# Tuning a minibinder against a Bacteroidota nucleotidyltransferase

The binder covered a largely helical surface of a nucleotidyltransferase from Bacteroidota. This surface comprised an aromatic-rich helix, neighbouring strands bearing acidic side chains, and a polar loop leading into another helix. A 93-residue helical minibinder lay across it.

Target: MQEILENKKEVLKVICKTLKVQRLYAFGSVVTEKFGEDSDIDFLFSFADNLTVEEYTNNYFSLQYRLREVFNREIDLITERTLSNPYFIDSINETKELIYEA

Starting binder: DKFIKKLKKLYKIVSELEEVVKDKEILKLIDKLIEILEIKIEMGEKGEINESFKRLIKYFSELLSDLKKEIKKKSGDPRVFELLYKIIDAYNQ

This is the structural model for those sequences.
Amino acid sequence: MQEILENKKEVLKVICKTLKVQRLYAFGSVVTEKFGEDSDIDFLFSFADNLTVEEYTNNYFSLQYRLREVFNREIDLITERTLSNPYFIDSINETKELIYEA
Amino acid sequence: DKFIKKLKKLYKIVSELEEVVKDKEILKLIDKLIEILEIKIEMGEKGEINESFKRLIKYFSELLSDLKKEIKKKSGDPRVFELLYKIIDAYNQ
């Protein structure tokens, strides 16, 4: 089940380093038995603290684009920065798996 | 300044919607909207109305459309609909 993530681990490290990602987690269906061929992949992320707002914006869209390319499917990018709903936080924490940390 | 006040009003209403929703798919859309609003507010305050800003405007519109569809599909909660309509009203001003 996590093989889809493991098979791409080296390319994900290169993408994250290039785009100054601080942390990247996968969560939700991709880490469960419910993951299917048409499932979206959910990622929780943060960027390094030193990005300008323009860099942040460009890297956000680039990260989304590159992850779509890697996995050939829709990607949900959820930022650690603005995450505040306790129910949603608990749900993410139940399944999240670390992919990259700078 | 009027534009920034509009964005901050939207931010407040979307944040209020986040507090009452328990559907994970709707919450994903709300969190994306909140992040985009924070970025647009920061860029607007710095006077950075550039191509990146225009991409955020388009993306926000797409996310809002998706939010409307998901709420109409899943929700029977009058509070959620009330907040959705406040968001749409503020957005169209």

All structures and binding outcomes here were computed, and none was measured in the laboratory. Each candidate carried one substitution and was compared with the parent, the best design up to that point.

## 1. E18N

E18N on the binder raised predicted binding over the parent. In the first helix, Glu18 had hydrogen-bonded to the target's Ser84 and made a backbone hydrogen bond to Asn85. Asparagine kept both, though it no longer rested against Asn85. New hydrogen bonds also joined binder Val21 to target Asn85, and binder Tyr59 to target Tyr60. A shorter side chain may have let the binder settle better. This candidate became the parent.

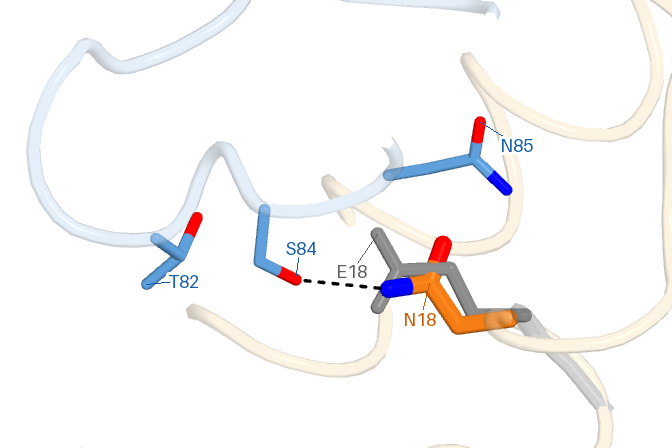
E18N beside target Thr82, Ser84 and Asn85, with the old side chain gray, the new one orange and target residues blue. Throughout, dashed lines are the polar contacts of just the one model drawn; a bond that most other predictions lack is treated as absent in the text.

## 2. R55N

The R55N change seemed to hurt predicted binding badly. Arg55, in the binder's third helix, had lain against the target's Phe61, which asparagine only grazed. Binder Tyr59 also lost its hydrogen bond to target Tyr60. Arginine's long chain and flat tip can cover an aromatic ring, and asparagine was probably too short to do so.

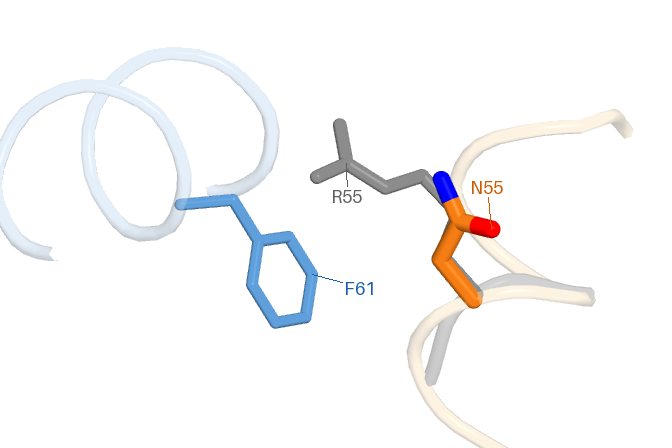
R55N with target Phe61.

## 3. S52K

S52K pushed predicted binding downward. Ser52, also in the third helix, had touched the target's Thr57 and hydrogen-bonded to Asn58. Lysine leaned against Glu54 and Asn58 without that bond, and the link from binder Tyr59 to target Tyr60 disappeared. A small hydroxyl-bearing residue apparently suited this spot better.

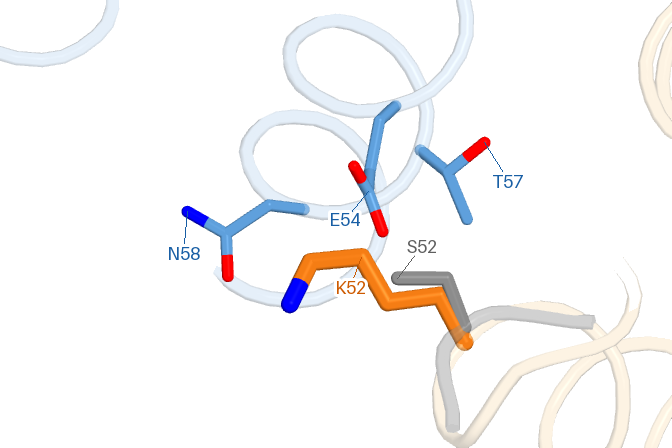
S52K with target Glu54, Thr57 and Asn58.

## 4. E42F

In the E42F variant, modelled recognition of the target was poorer than in the parent. Glutamate and phenylalanine both contacted the target's Val53 from the binder's second helix. A hydrophobic ring might seem a natural partner for valine, but it found no new neighbours, and the contacts did not explain the decline.

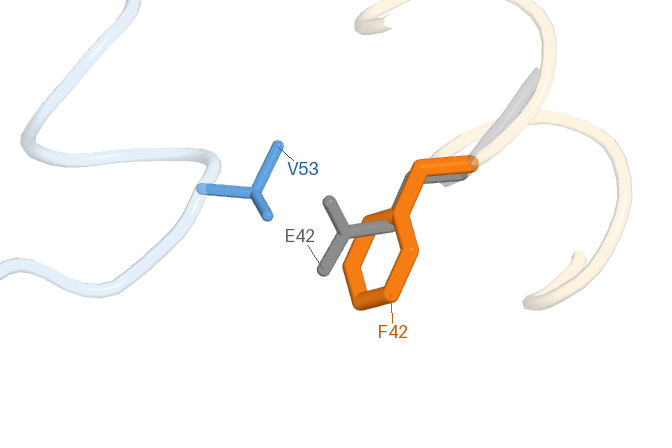
E42F with target Val53.

## 5. K28Y

The predicted effect of K28Y was much weaker binding. Lys28, in the second helix, had formed salt bridges with the target's Asp42 and Asp76 while lying against Ile78 and Phe88. The tyrosine variant could not be placed reliably, so its contacts were unknown. Losing the positive charge beside these acids was a plausible cause.

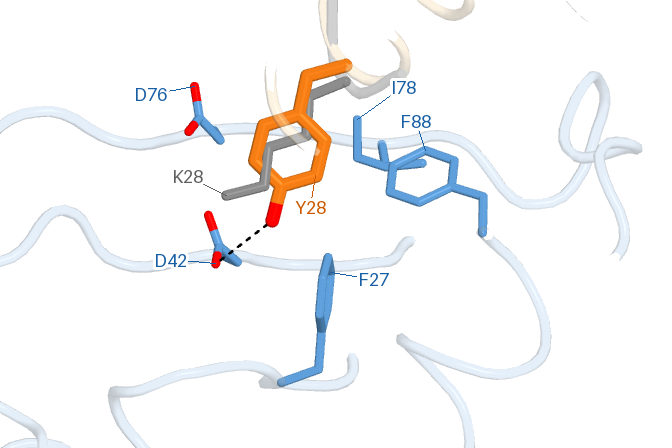
K28Y with target Phe27, Asp42, Asp76, Ile78 and Phe88.

## 6. K28P

All told, the K28P variant was predicted to bind far more weakly. Of lysine's target partners, proline retained only Phe88. Binder Lys24 also lost its hydrogen bond to target Ser91, and binder Lys32 no longer nestled against target Asp76. Proline can distort a helix, but both replacements at position 28 removed the salt-bridging charge, suggesting a shared cause.

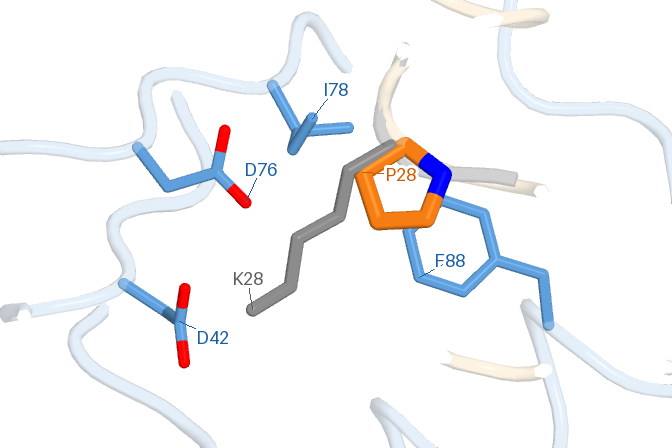
K28P with target Asp42, Asp76, Ile78 and Phe88.

## 7. K22V

K22V on the binder left predicted binding essentially flat. Lys22, in the loop between the first two helices, had rested against the target's Tyr87 and made a backbone hydrogen bond to it. Valine merely brushed that residue, so the contact appeared to contribute little. The parent kept its lysine.

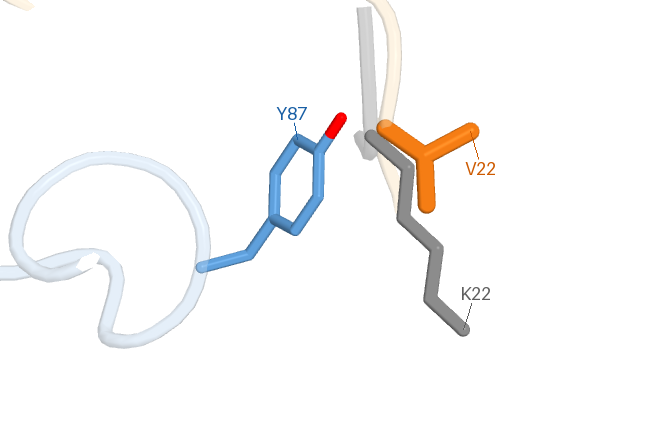
K22V with target Tyr87.

## 8. M43K

The M43K change seemed to hurt predicted binding severely. Met43, late in the second helix, had sat against the target's Val53. No trustworthy arrangement emerged for the lysine variant. Placing a charge against a hydrophobic side chain may have been costly, although no contacts could confirm this.

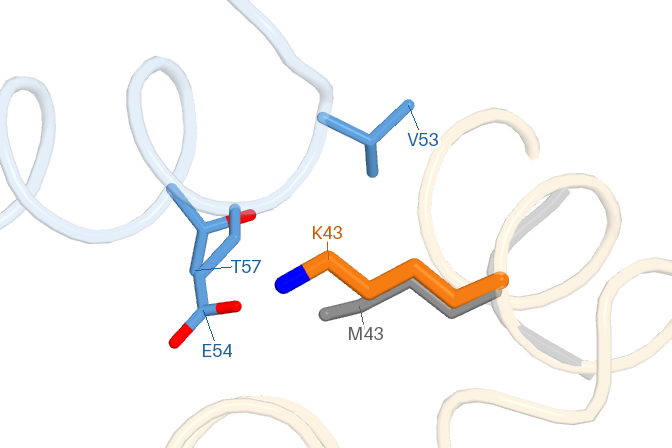
M43K, laid onto the parent's pose, with target Val53, Glu54 and Thr57.

## 9. L27I

L27I nudged nothing new into contact, and predicted binding went down. Leu27, early in the second helix, had fitted against the target's Asn85, Tyr87 and Phe88. Isoleucine kept Asn85 and Phe88 but missed Tyr87. It is equally large and similarly hydrophobic, but branches nearer the backbone, so shape probably made the difference.

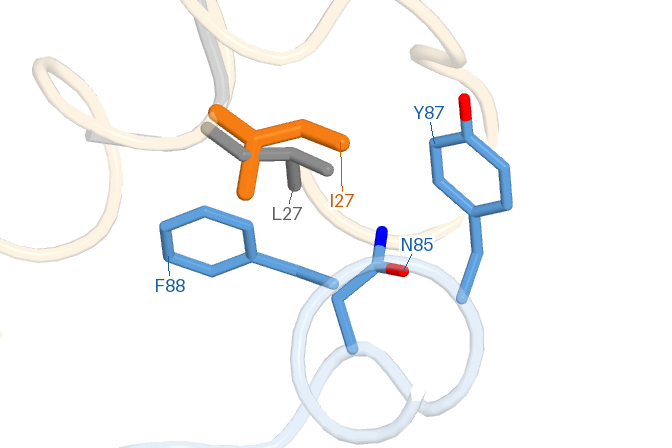
L27I with target Asn85, Tyr87 and Phe88.

## 10. N18D

In the N18D variant, predicted recognition of the target improved over the parent. Like asparagine, aspartate hydrogen-bonded to the target's Ser84 and kept the backbone bond to Asn85, so the contacts alone did not explain the gain. A carboxylate may accept serine's hydrogen bond more strongly. Since the original glutamate was also acidic, short reach probably mattered as well. Asp18 was carried forward.

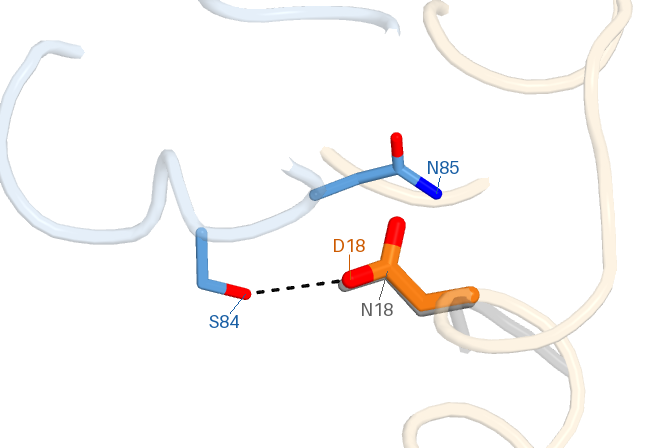
N18D with target Ser84 and Asn85.

## 11. E35L

The expected effect of E35L was stronger binding. In the parent, Glu35 sat midway along the second helix, hydrogen-bonded to the target's Tyr56, salt-bridged to Arg81 and touching Thr79. Leucine gave up the polar bonds but fitted among Tyr56, Tyr60, Thr79, Arg81 and Thr82. Filling this partly aromatic site with a nonpolar group evidently outweighed the loss. This candidate became the parent.

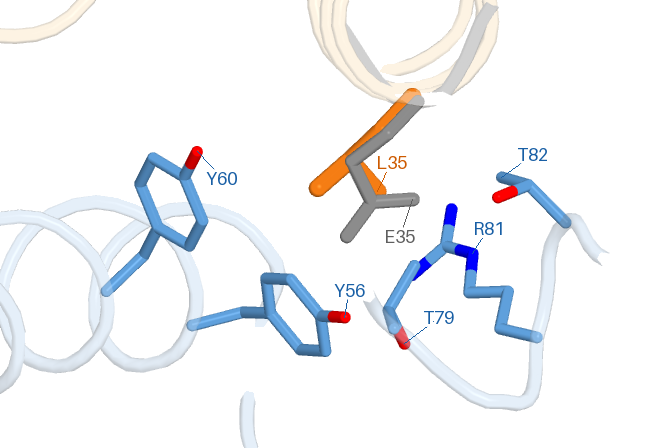
E35L with target Tyr56, Tyr60, Thr79, Arg81 and Thr82.

## 12. D31N

Overall, the D31N variant was predicted to bind about as well as the parent. Asp31, in the second helix, had lain against the target's Phe88. Asparagine instead touched Ile78 and hydrogen-bonded to Thr82 and the backbone of Thr79, while binder Lys32 lost contact with target Ile78. Gains and losses may have cancelled, since new hydrogen bonds often just replace bonds to water. Asp31 was retained.

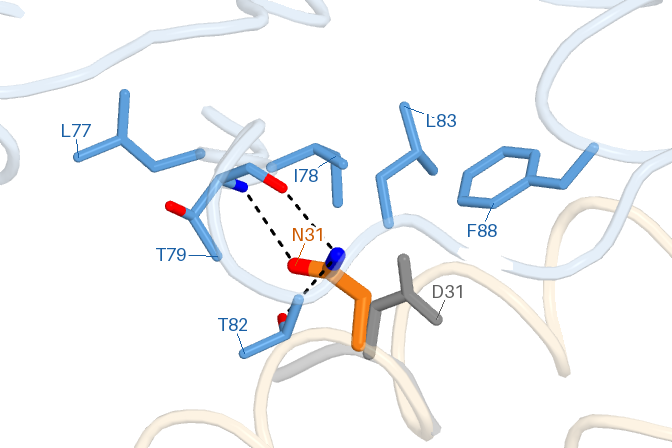
D31N with target Leu77, Ile78, Thr79, Thr82, Leu83 and Phe88.

## 13. L56N

L56N on the binder sent predicted binding sharply down. Leu56, in the third helix, had covered the target's Thr57 and Phe61, whereas asparagine reached only Phe61. Binder Asn50 lost its hydrogen bond to target Glu54, and binder Tyr59 no longer lay against target Tyr60. A polar amide in this hydrophobic contact probably loosened the surrounding interface.

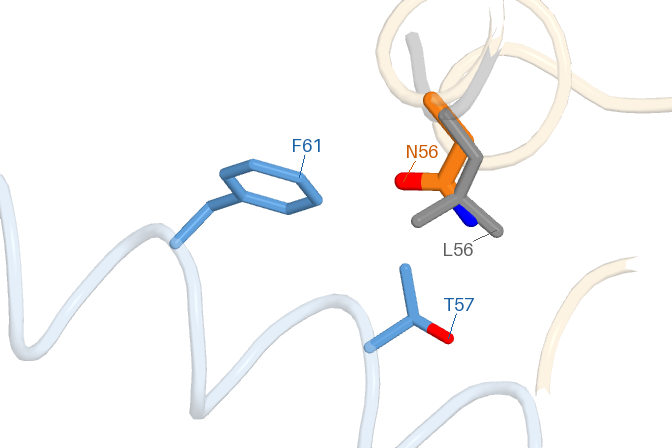
L56N with target Thr57 and Phe61.

## 14. K22N

The K22N change seemed to do almost nothing to predicted binding. Asparagine, like valine earlier, traded lysine's close contact with the target's Tyr87 for a glancing one. With both a polar and a nonpolar replacement tolerated, this loop position looked permissive. The parent was unchanged.

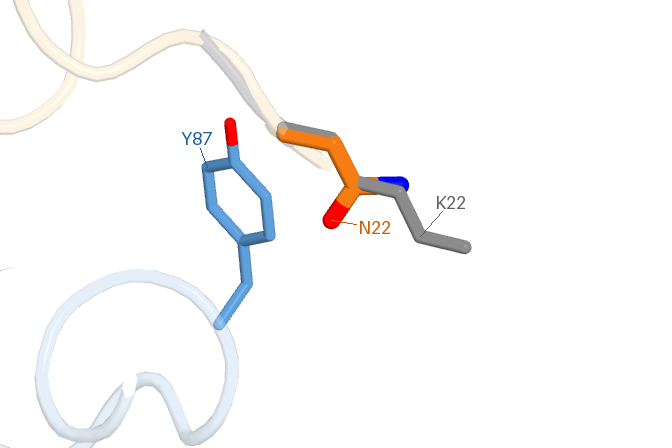
K22N with target Tyr87.

## 15. E48D

E48D moved predicted binding neither clearly up nor down. Glu48, in the loop before the third helix, had sat near the like-charged Glu54 of the target. Aspartate avoided that pairing and skimmed Val53, while binder Met43 gained contact with target Thr57. Any repulsion was perhaps already softened by water, and the substitution was not adopted.

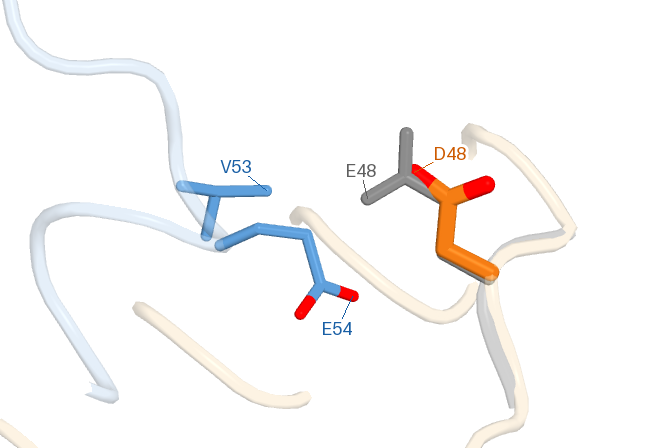
E48D with target Val53 and Glu54.

## 16. I39F

In the I39F variant, modelled recognition of the target was far poorer than in the parent. Ile39, in the second helix, had rested against the target's Tyr56. Phenylalanine reached Val53 too, but binder Leu35 lost contact with target Arg81, and binder Asn50 lost its hydrogen bond to target Glu54. The larger ring may have wedged the surfaces apart.

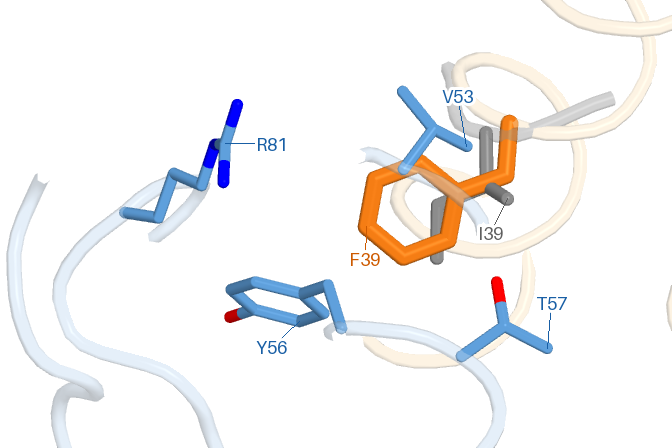
I39F with target Val53, Tyr56, Thr57 and Arg81.

## What the predictions favor

The best design was candidate 11, which carried E18D/E35L relative to the start. It was predicted to bind far better than the starting binder, with a confidently modelled interface.

Final binder: DKFIKKLKKLYKIVSELDEVVKDKEILKLIDKLILILEIKIEMGEKGEINESFKRLIKYFSELLSDLKKEIKKKSGDPRVFELLYKIIDAYNQ

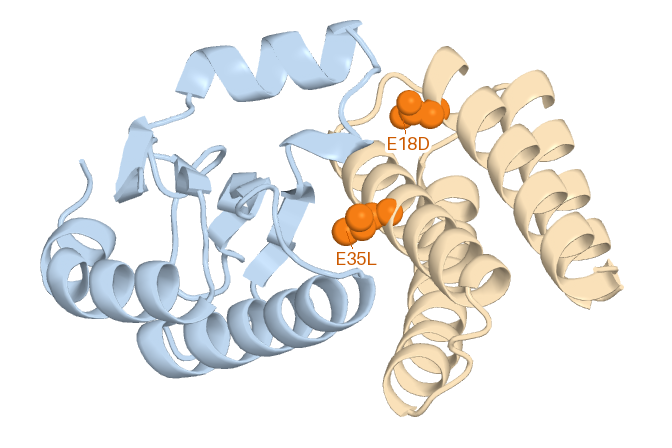
The final complex, with the target pale blue, the binder pale orange and the side chains changed by E18D/E35L as orange spheres.

The predictions favored a close-fitting hydrophobic centre on the binder: Leu35 among the target's Tyr56, Tyr60 and Thr79, Ile39 against Tyr56, Met43 against Val53, and Leu56 over Thr57 and Phe61. Binder Leu27 suited the target's Tyr87 and Phe88.

Around these, they favored a positive Lys28 facing target Asp42 and Asp76, a short acidic Asp18 at target Ser84, a small Ser52 at target Asn58, and a long Arg55 across target Phe61. Binder positions 22, 31 and 48 tolerated the replacements tried.

The changes to avoid on the binder, by these predictions, were loss of charge at 28, a charged or polar residue at 43 or 56, a short side chain at 55, a long one at 52, isoleucine at 27, and phenylalanine at 39 or 42.